The target was the competence protein ComK from Robertmurraya.

Target sequence: MVLLECYIINSNTLYIYGVYDRNGKQCTIVKELEKTFFVDDSPLHILENSIKCIGYDLKGAMSSAKWILGGEIHMPPVMINPLQGICLFSDKSAKNDDTIWFNPVHIVRTLSYKKKTYIEFTNGTTFIIHCSILAFNTKLQNAMQLRNITTEMGKNPRSMLMILDPNKRKPGSNPKKRKK

Starting minibinder: MRYRFDDFDVKLPPGTDIIGTDPQDDFEIIQVYNEDTDDYTVYVIYEDGGELEIYEFYLSRRRRR

A model of the two together, with the target as the first chain:
């Protein structure tokens, strides 16, 4: 078995999570569409390194997500690579030992069974978590929304105006009709 | 409980439920839950030099032993 010493999150990444050996050393299991890797590094370090490779950091990514999505989101999704549209979300706070980070573009559907959430991916595999389906799907929806907004800003810079629109700052303003 | 990997039988603790398997070219990951201990364990299983290797990993660093 070969351990990778580093990993950069990419479009094939389905999910990542940390595991601990008997001595408390953390490694990461990375599931991609066709392969699984064991990485001799923590999930948070992999996230941070993946974000640093494109020129920013995890704290900035979290702050940006909250700002774009409206500021009230607990445990916001994270744009890992806006150029490739790679966005991850977690099932619980990043501070927990057992937090799992998911790539929403690979999730086909979720099912609730016996107080667990079953997650089905595009490659036909499943993953089971102890998270309510409502809580999980809310985070999934936030991640897809963040990804969609970020992708739209890249295609049409005027879409940023919805976030900075002065009408959102003045109650009672009439929406303007869109010109063709 | 026994789990079959290639020509080997892998002995797992009593009360073990296999909740996921992930076969790869040169190793296999087995996710298990034990109802008696209320614990999750990840086994990484591979063959090295004709010998079966089994590594245990835990989802929390405060593993009780």
């Amino acid at each position: 078995m070969v351990l990778l010493e580093c990993y950069i999150i990419n479009s094939n990444t389905l999910y990542i999570y940390g595991v601990y050996d008997r001595n408390g050393k953390q490694c990461t299991i990375v599931k991609e569409l066709e392969k699984t890797f064991f990485v001799d590094d923590s999930p948070l370090h992999i996230l941070e390194n993946s974000i640093k490779c494109i020129g920013y950091d995890l704290k900035g990514a979290m702050s940006s997500a909250k700002w774009i999505l409206g500021g009230e989101i607990h445990m916001p999704p994270v744009m890992i690579n806006p150029l490739q549209g790679i966005c991850l979300f977690s099932d619980k706070s990043a501070k927990n030992d057992d937090t799992i980070w998911f790539n929403p573009v690979h999730i086909v559907r979720t099912l609730s069974y016996k107080k667990k959430t079953y997650i089905e991916f595009t490659n036909g595999t499943t993953f089971i978590i102890h998270c309510s389906i409502l809580a999980f799907n809310t985070k999934l929806q936030n991640a897809m929304q963040l990804r969609n907004i970020t992708t739209e800003m890249g295609k049409n810079p005027r879409s940023m105006l919805m976030i900075l629109d002065p009408n959102k700052r003045k109650p009672g303003s009439n929406p303007k009709k869109r010109k063709k | 409980m026994r789990y079959r990997f290639d020509d080997f039988d892998v002995k797992l603790p009593p009360g073990t439920d296999i909740i996921g398997t992930d076969p790869q070219d040169d190793f296999e990951i087995i996710q298990v839950y034990n109802e008696d201990t209320d614990d999750y364990t990840v086994y990484v299983i591979y063959e090295d030099g004709g010998e079966l290797e089994i590594y245990e990993f835990y989802l929390s660093r405060r593993r009780r032993r």

All structures and outcomes described here were predicted by computation, and none was measured.

Asp17Glu was computed to be neutral against the starting design, which remained the reference. In the binder's third strand, neither the shorter nor the longer acid made lasting contact with ComK.

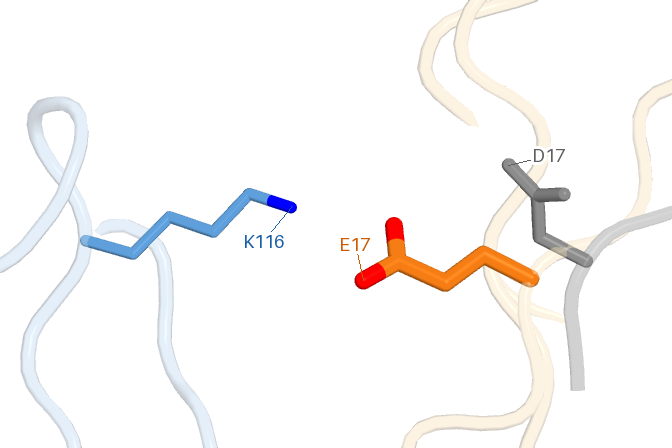
Asp17Glu near target Lys116, with the old side chain in gray, the new one in orange and the target in blue. Throughout, dashed lines are the polar contacts of just the one model drawn; the text follows the consensus of the predictions, so the two can differ.

Gly20Met + Phe57Met + Ser60Gly was computed to be strongly favorable and became the reference. In strand 3, Met20 reached target Phe127, which the glycine had not engaged. In strand 6, Met57 kept the phenylalanine's packing against target Val19, Tyr20 and Phe38, though not Asp21, while loop position 60 only grazed ComK either way. Elsewhere, binder Phe27 picked up target Phe38, and binder Gln24 lost a hydrogen bond to target Thr36. Covering the target's aromatic rings plausibly helped, but no single mutation could be credited.

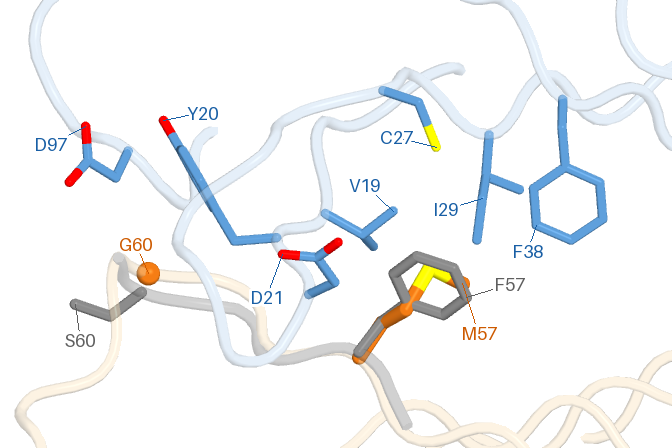
Phe57Met + Ser60Gly with target Val19, Tyr20, Asp21, Phe38 and Asp97.

Met20Leu + Gln31Ser + Val42Thr + Met57Gln came out as strongly unfavorable, and the mutant could not be placed reliably on ComK. In the reference, Met20 and Gln31 lay against target Phe127, while Val42 and Met57 shared target Val19. Shorter or more polar side chains probably covered this hydrophobic surface less well.

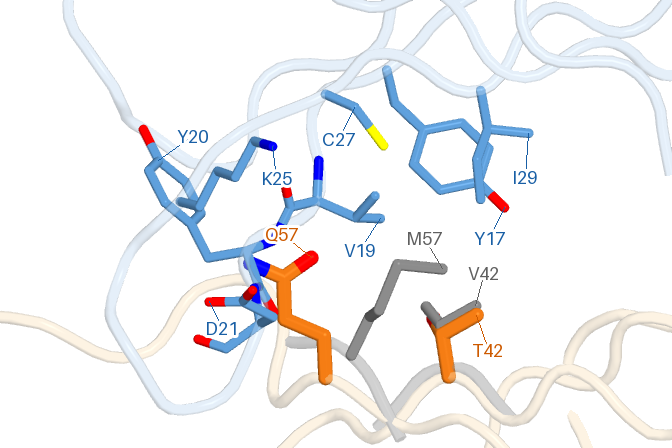
Val42Thr + Met57Gln overlaid on the reference pose, near target Tyr17, Val19, Tyr20 and Ile29.

For Phe27Tyr + Tyr33Trp + Tyr55Asn, the computed effect was unfavorable. Loop residue 27 still rested on target Met1 and Phe38, and in strand 4 Trp33 exchanged a faint contact with target Lys116 for packing on His130. Asn55 lost the tyrosine's light touch on target Asp21. Binder Gln24 recovered its hydrogen bond, but binder Asp26 lost one to the backbone of target Met1, and binder Tyr58 came away from target Asp21 and Arg22. These losses may have outweighed the gains.

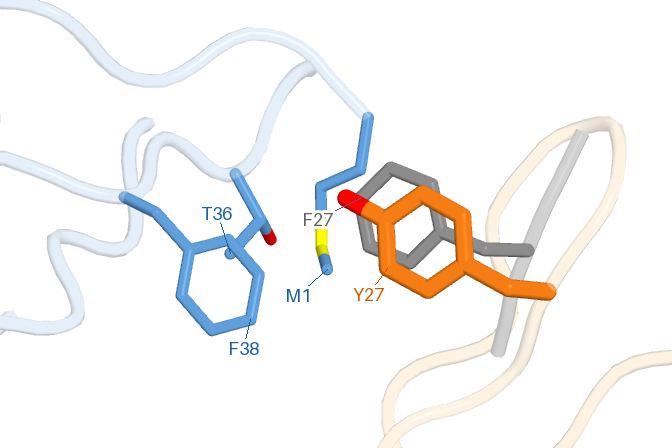
Phe27Tyr beside target Met1, Thr36 and Phe38.

Val42Ile, in strand 5, was computed to be strongly unfavorable. Valine had sat on target Val19, whereas isoleucine met target Tyr17 and Phe127 in a shifted pose. The backbone hydrogen bond between binder Ile19 and target Ile128 disappeared, along with the bond from binder Asp26 to target Met1 and the packing of binder Met57 on target Tyr20. The site apparently had no room for even one more carbon.

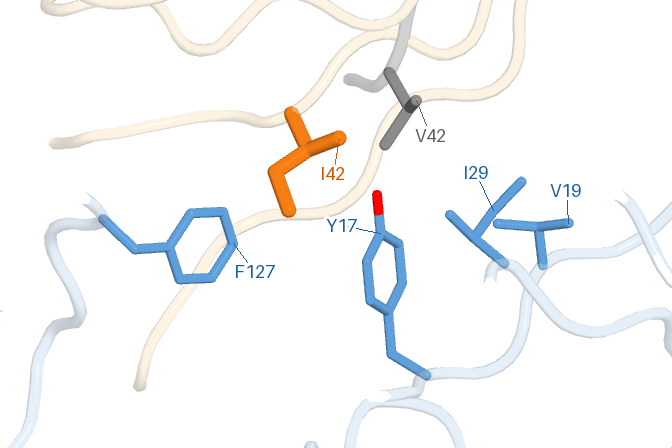
Val42Ile among target Tyr17, Val19, Ile29 and Phe127.

Ile19Ser + Phe27Tyr + Val42Tyr was also highly unfavorable in the calculation, leaving no trustworthy pose. Serine removed the hydrophobic side chain that had lain on target Ile128, and Tyr27 added a hydroxyl to the ring that had covered target Met1 and Phe38. Given the isoleucine result, a bulky Tyr42 over target Val19 was a likely contributor.

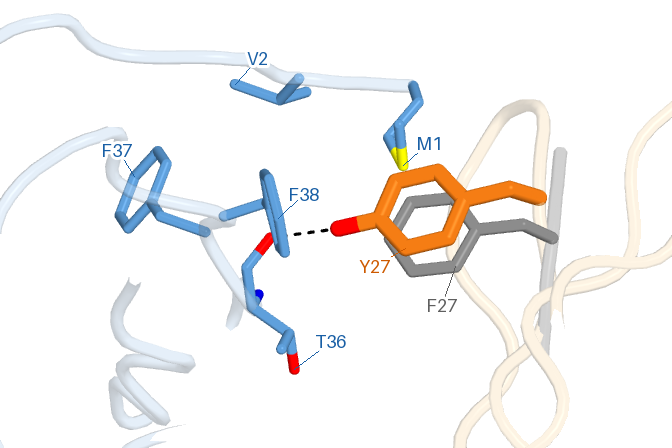
Phe27Tyr with target Met1, Val2, Thr36, Phe37 and Phe38.

Ile19Leu was computed to be favorable and was carried into the reference. Leucine preserved both the backbone hydrogen bond and the packing with target Ile128, and also reached Phe127. Moving the branch point away from the backbone seemed to fit this target strand better. Binder Tyr33 and Tyr40 now leaned on target His130, and binder Arg61 formed a salt bridge with target Asp97, although binder Asp26 lost its bond to target Met1.

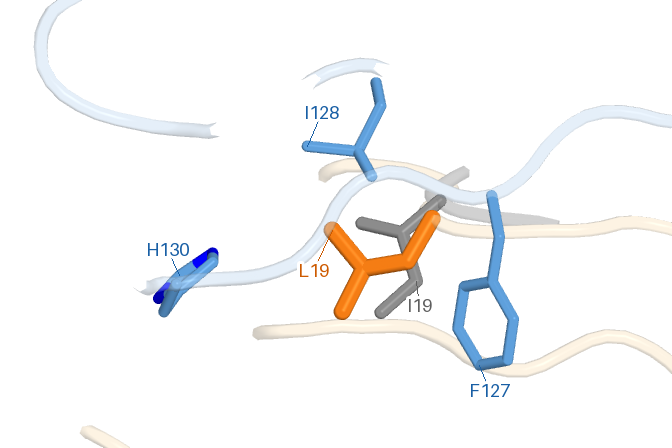
Ile19Leu alongside target Phe127, Ile128 and His130.

Tyr58Phe made no appreciable computed difference and was not kept. This strand 6 residue bonded to target Tyr20 backbone to backbone, which needed no hydroxyl. Both rings lay against target Asp21, and the phenylalanine also touched target Arg22.

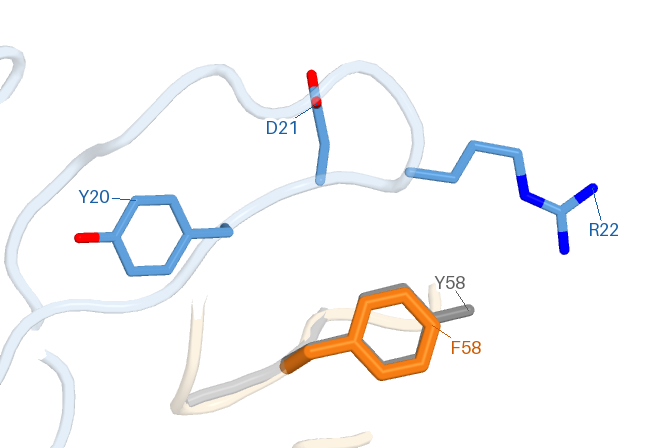
Tyr58Phe next to target Tyr20, Asp21 and Arg22.

Asp17Leu + Ile18Leu + Phe27Tyr + Val42Ala was computed to be very unfavorable. The leucines lost marginal contacts with target Lys116 and Ile128. Tyr27 left target Phe38 for a hydrogen bond to the Thr36 backbone, and Ala42 scarcely reached target Val19. The binder shifted, its Leu19 lost the backbone bond to target Ile128, and its Ile29 and Val44 came off target Phe38. Alanine may have underfilled the valine's site, though it was not tested alone.

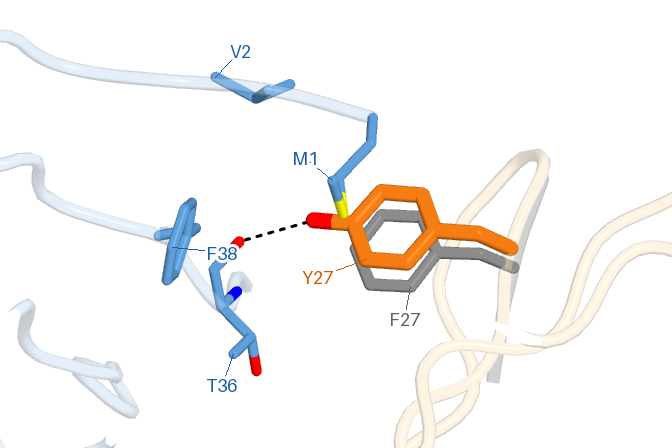
Phe27Tyr near target Met1, Val2, Thr36 and Phe38.

Gln24Glu gave a strongly unfavorable prediction, with no dependable placement of the binder. The loop glutamine had packed along target Lys35 and Thr36 and hydrogen-bonded to the Thr36 backbone. Glutamate has nearly the same shape, but its charged side chain cannot donate a hydrogen bond. Loss of that donor, or a negative charge near target Glu34, could explain the result.

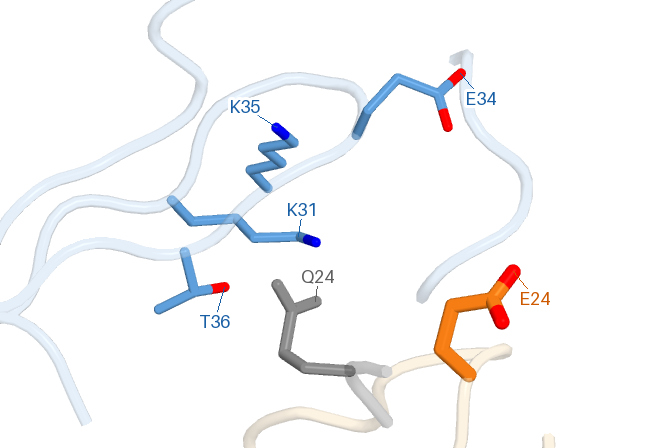
Gln24Glu superimposed on the reference pose, with target Lys31, Glu34, Lys35 and Thr36.

Thr21Ile was computed to be neutral, so the threonine stayed. Neither side chain at this strand 3 position engaged ComK in any consistent way.

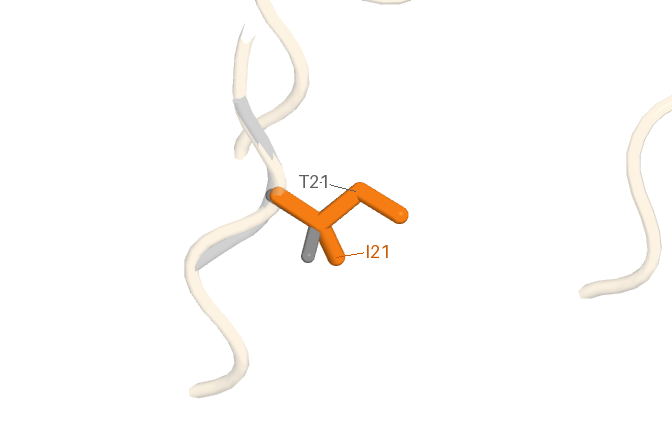
Thr21Ile, with no target residue near enough to be drawn.

Arg2Ile + Gly15Asn + Gln31Val + Tyr40Lys was computed to be favorable, and all four mutations entered the reference. Positions 2 and 15 had no stable contact with ComK before or after. In strand 4, Val31 took over the glutamine's packing on target Phe127, perhaps offering the ring a more suitable nonpolar partner. In strand 5, Lys40 kept the tyrosine's contact with target His130 but brought a positive charge close to target Lys92. The contacts did not clearly explain the gain.

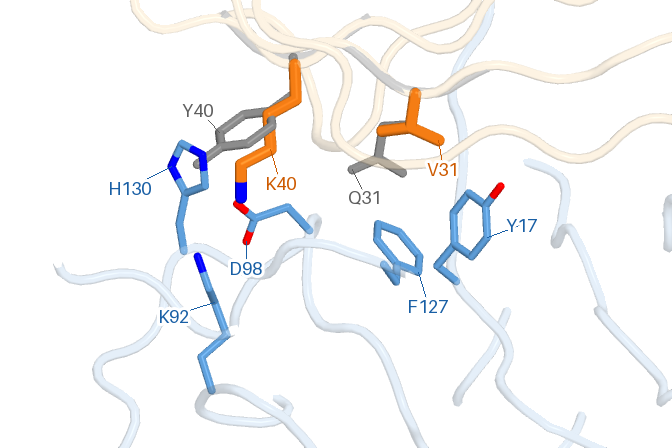
Gln31Val + Tyr40Lys with target Tyr17, Lys92, Asp98, Phe127 and His130.

With Asp22Met + Tyr55Leu + Tyr58Phe + Leu59Ile, the prediction was strongly unfavorable and the binding mode uncertain. Asp22, in strand 3, had made a salt bridge to target Lys31 and a hydrogen bond to Thr36, for which methionine was a poor substitute. That loss seemed the likeliest cause, since Tyr55 had only brushed target Asp21 and Tyr58Phe had been neutral earlier. Altering Leu59, which had lain against target Tyr17 and Asp98, may also have mattered.

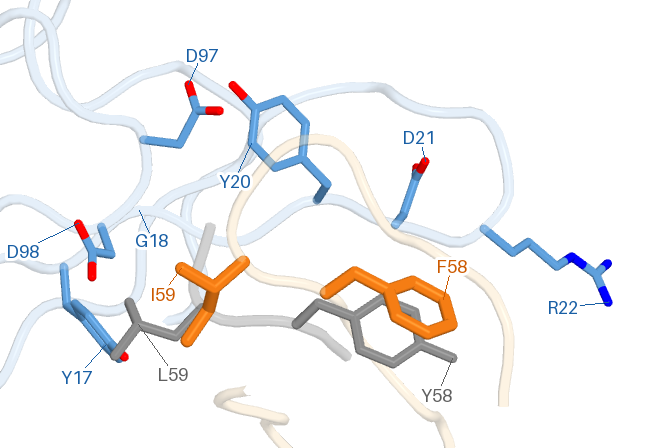
Tyr58Phe + Leu59Ile beside target Tyr17, Tyr20, Asp21, Arg22 and Asp98.

Tyr58Phe, made alone on the updated reference, was again computed to be neutral and was not retained. The backbone bond to target Tyr20 and the packing on Asp21 survived. This time the ring lost target Arg22, and binder Leu19 lost target His130, at no evident cost.

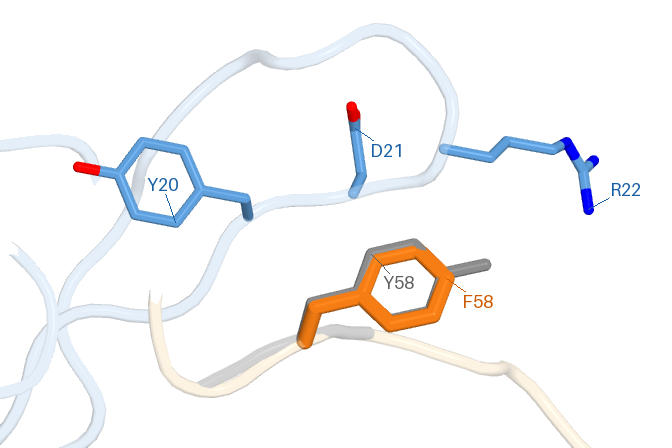
Tyr58Phe with target Tyr20, Asp21 and Arg22.

Asp17Glu on this reference left the prediction essentially unchanged, and the aspartate stayed. Position 17 by now formed a salt bridge with target Lys116, which either acid could supply.

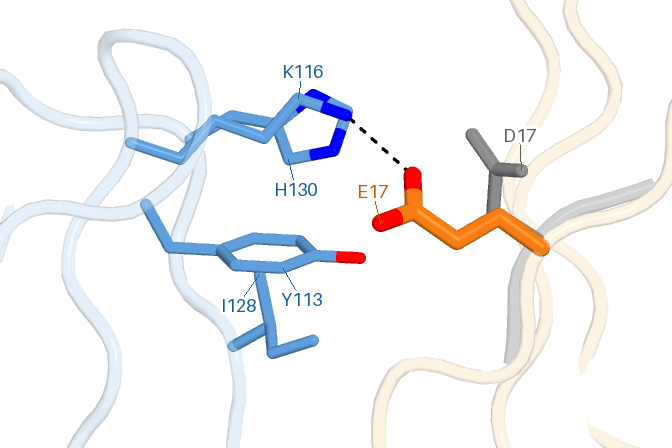
Asp17Glu near target Tyr113, Lys116, Ile128 and His130.

Asp22Glu + Phe27Thr + Ile29Leu was computed to be unfavorable. Glu22 preserved the salt bridge to target Lys31 and the hydrogen bond to Thr36, and binder Gln24 gained a bond to that threonine. However, Thr27 lost the ring's contacts with target Met1 and Phe38, and binder Leu29, in strand 4, met target Met1 instead of target Ile29 and Phe38. Binder Val44 also came off Phe38, so uncovering that target ring probably contributed to the decline.

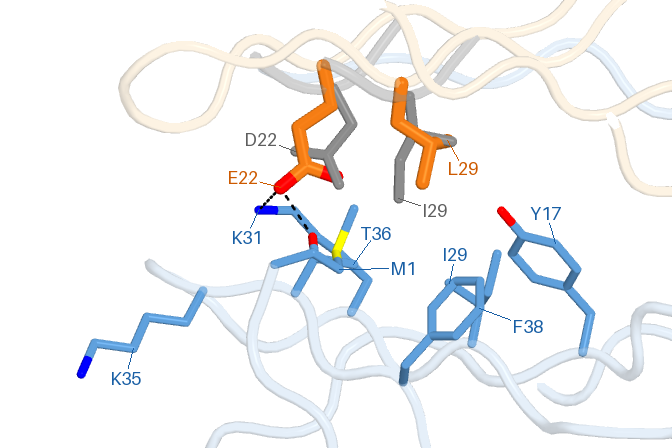
Asp22Glu + Ile29Leu among target Met1, Ile29, Lys31, Thr36 and Phe38.

The best design overall carried Arg2Ile + Gly15Asn + Ile19Leu + Gly20Met + Gln31Val + Tyr40Lys + Phe57Met + Ser60Gly. It was computed to be far more favorable than the start, with a confidently predicted interface.

Final sequence: MIYRFDDFDVKLPPNTDILMTDPQDDFEIIVVYNEDTDDKTVYVIYEDGGELEIYEMYLGRRRRR

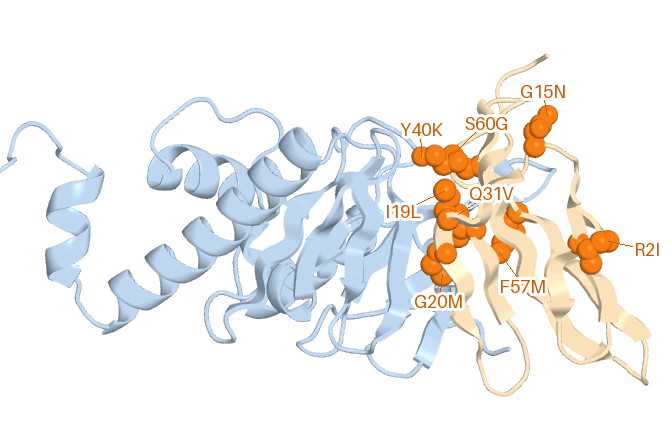
The whole final complex, with ComK in pale blue, the binder in pale orange and the side chains that differ from the start as orange spheres.

The predictions favored a binder that covered ComK's strands with closely fitted hydrophobic side chains. Binder Leu19, Met20 and Val31 gathered on target Phe127, with leucine preferred to isoleucine at 19. Binder Phe27, Ile29, Val44 and Met57 surrounded target Phe38, and binder Val42 sat on target Val19. Backbone hydrogen bonds joined binder positions 19 and 58 to target Ile128 and Tyr20, respectively. Among polar side chains, the models favored a neutral glutamine at binder position 24 beside target Thr36 and, less certainly, an acid at 22 facing target Lys31.

The binder tolerated either acid at 17, threonine or isoleucine at 21, and tyrosine or phenylalanine at 58. The predictions argued most clearly against glutamate at 24 and against enlarging Val42. Every other replacement of Val42, and every replacement of Phe27, was also unfavorable, although these were only tried alongside other mutations.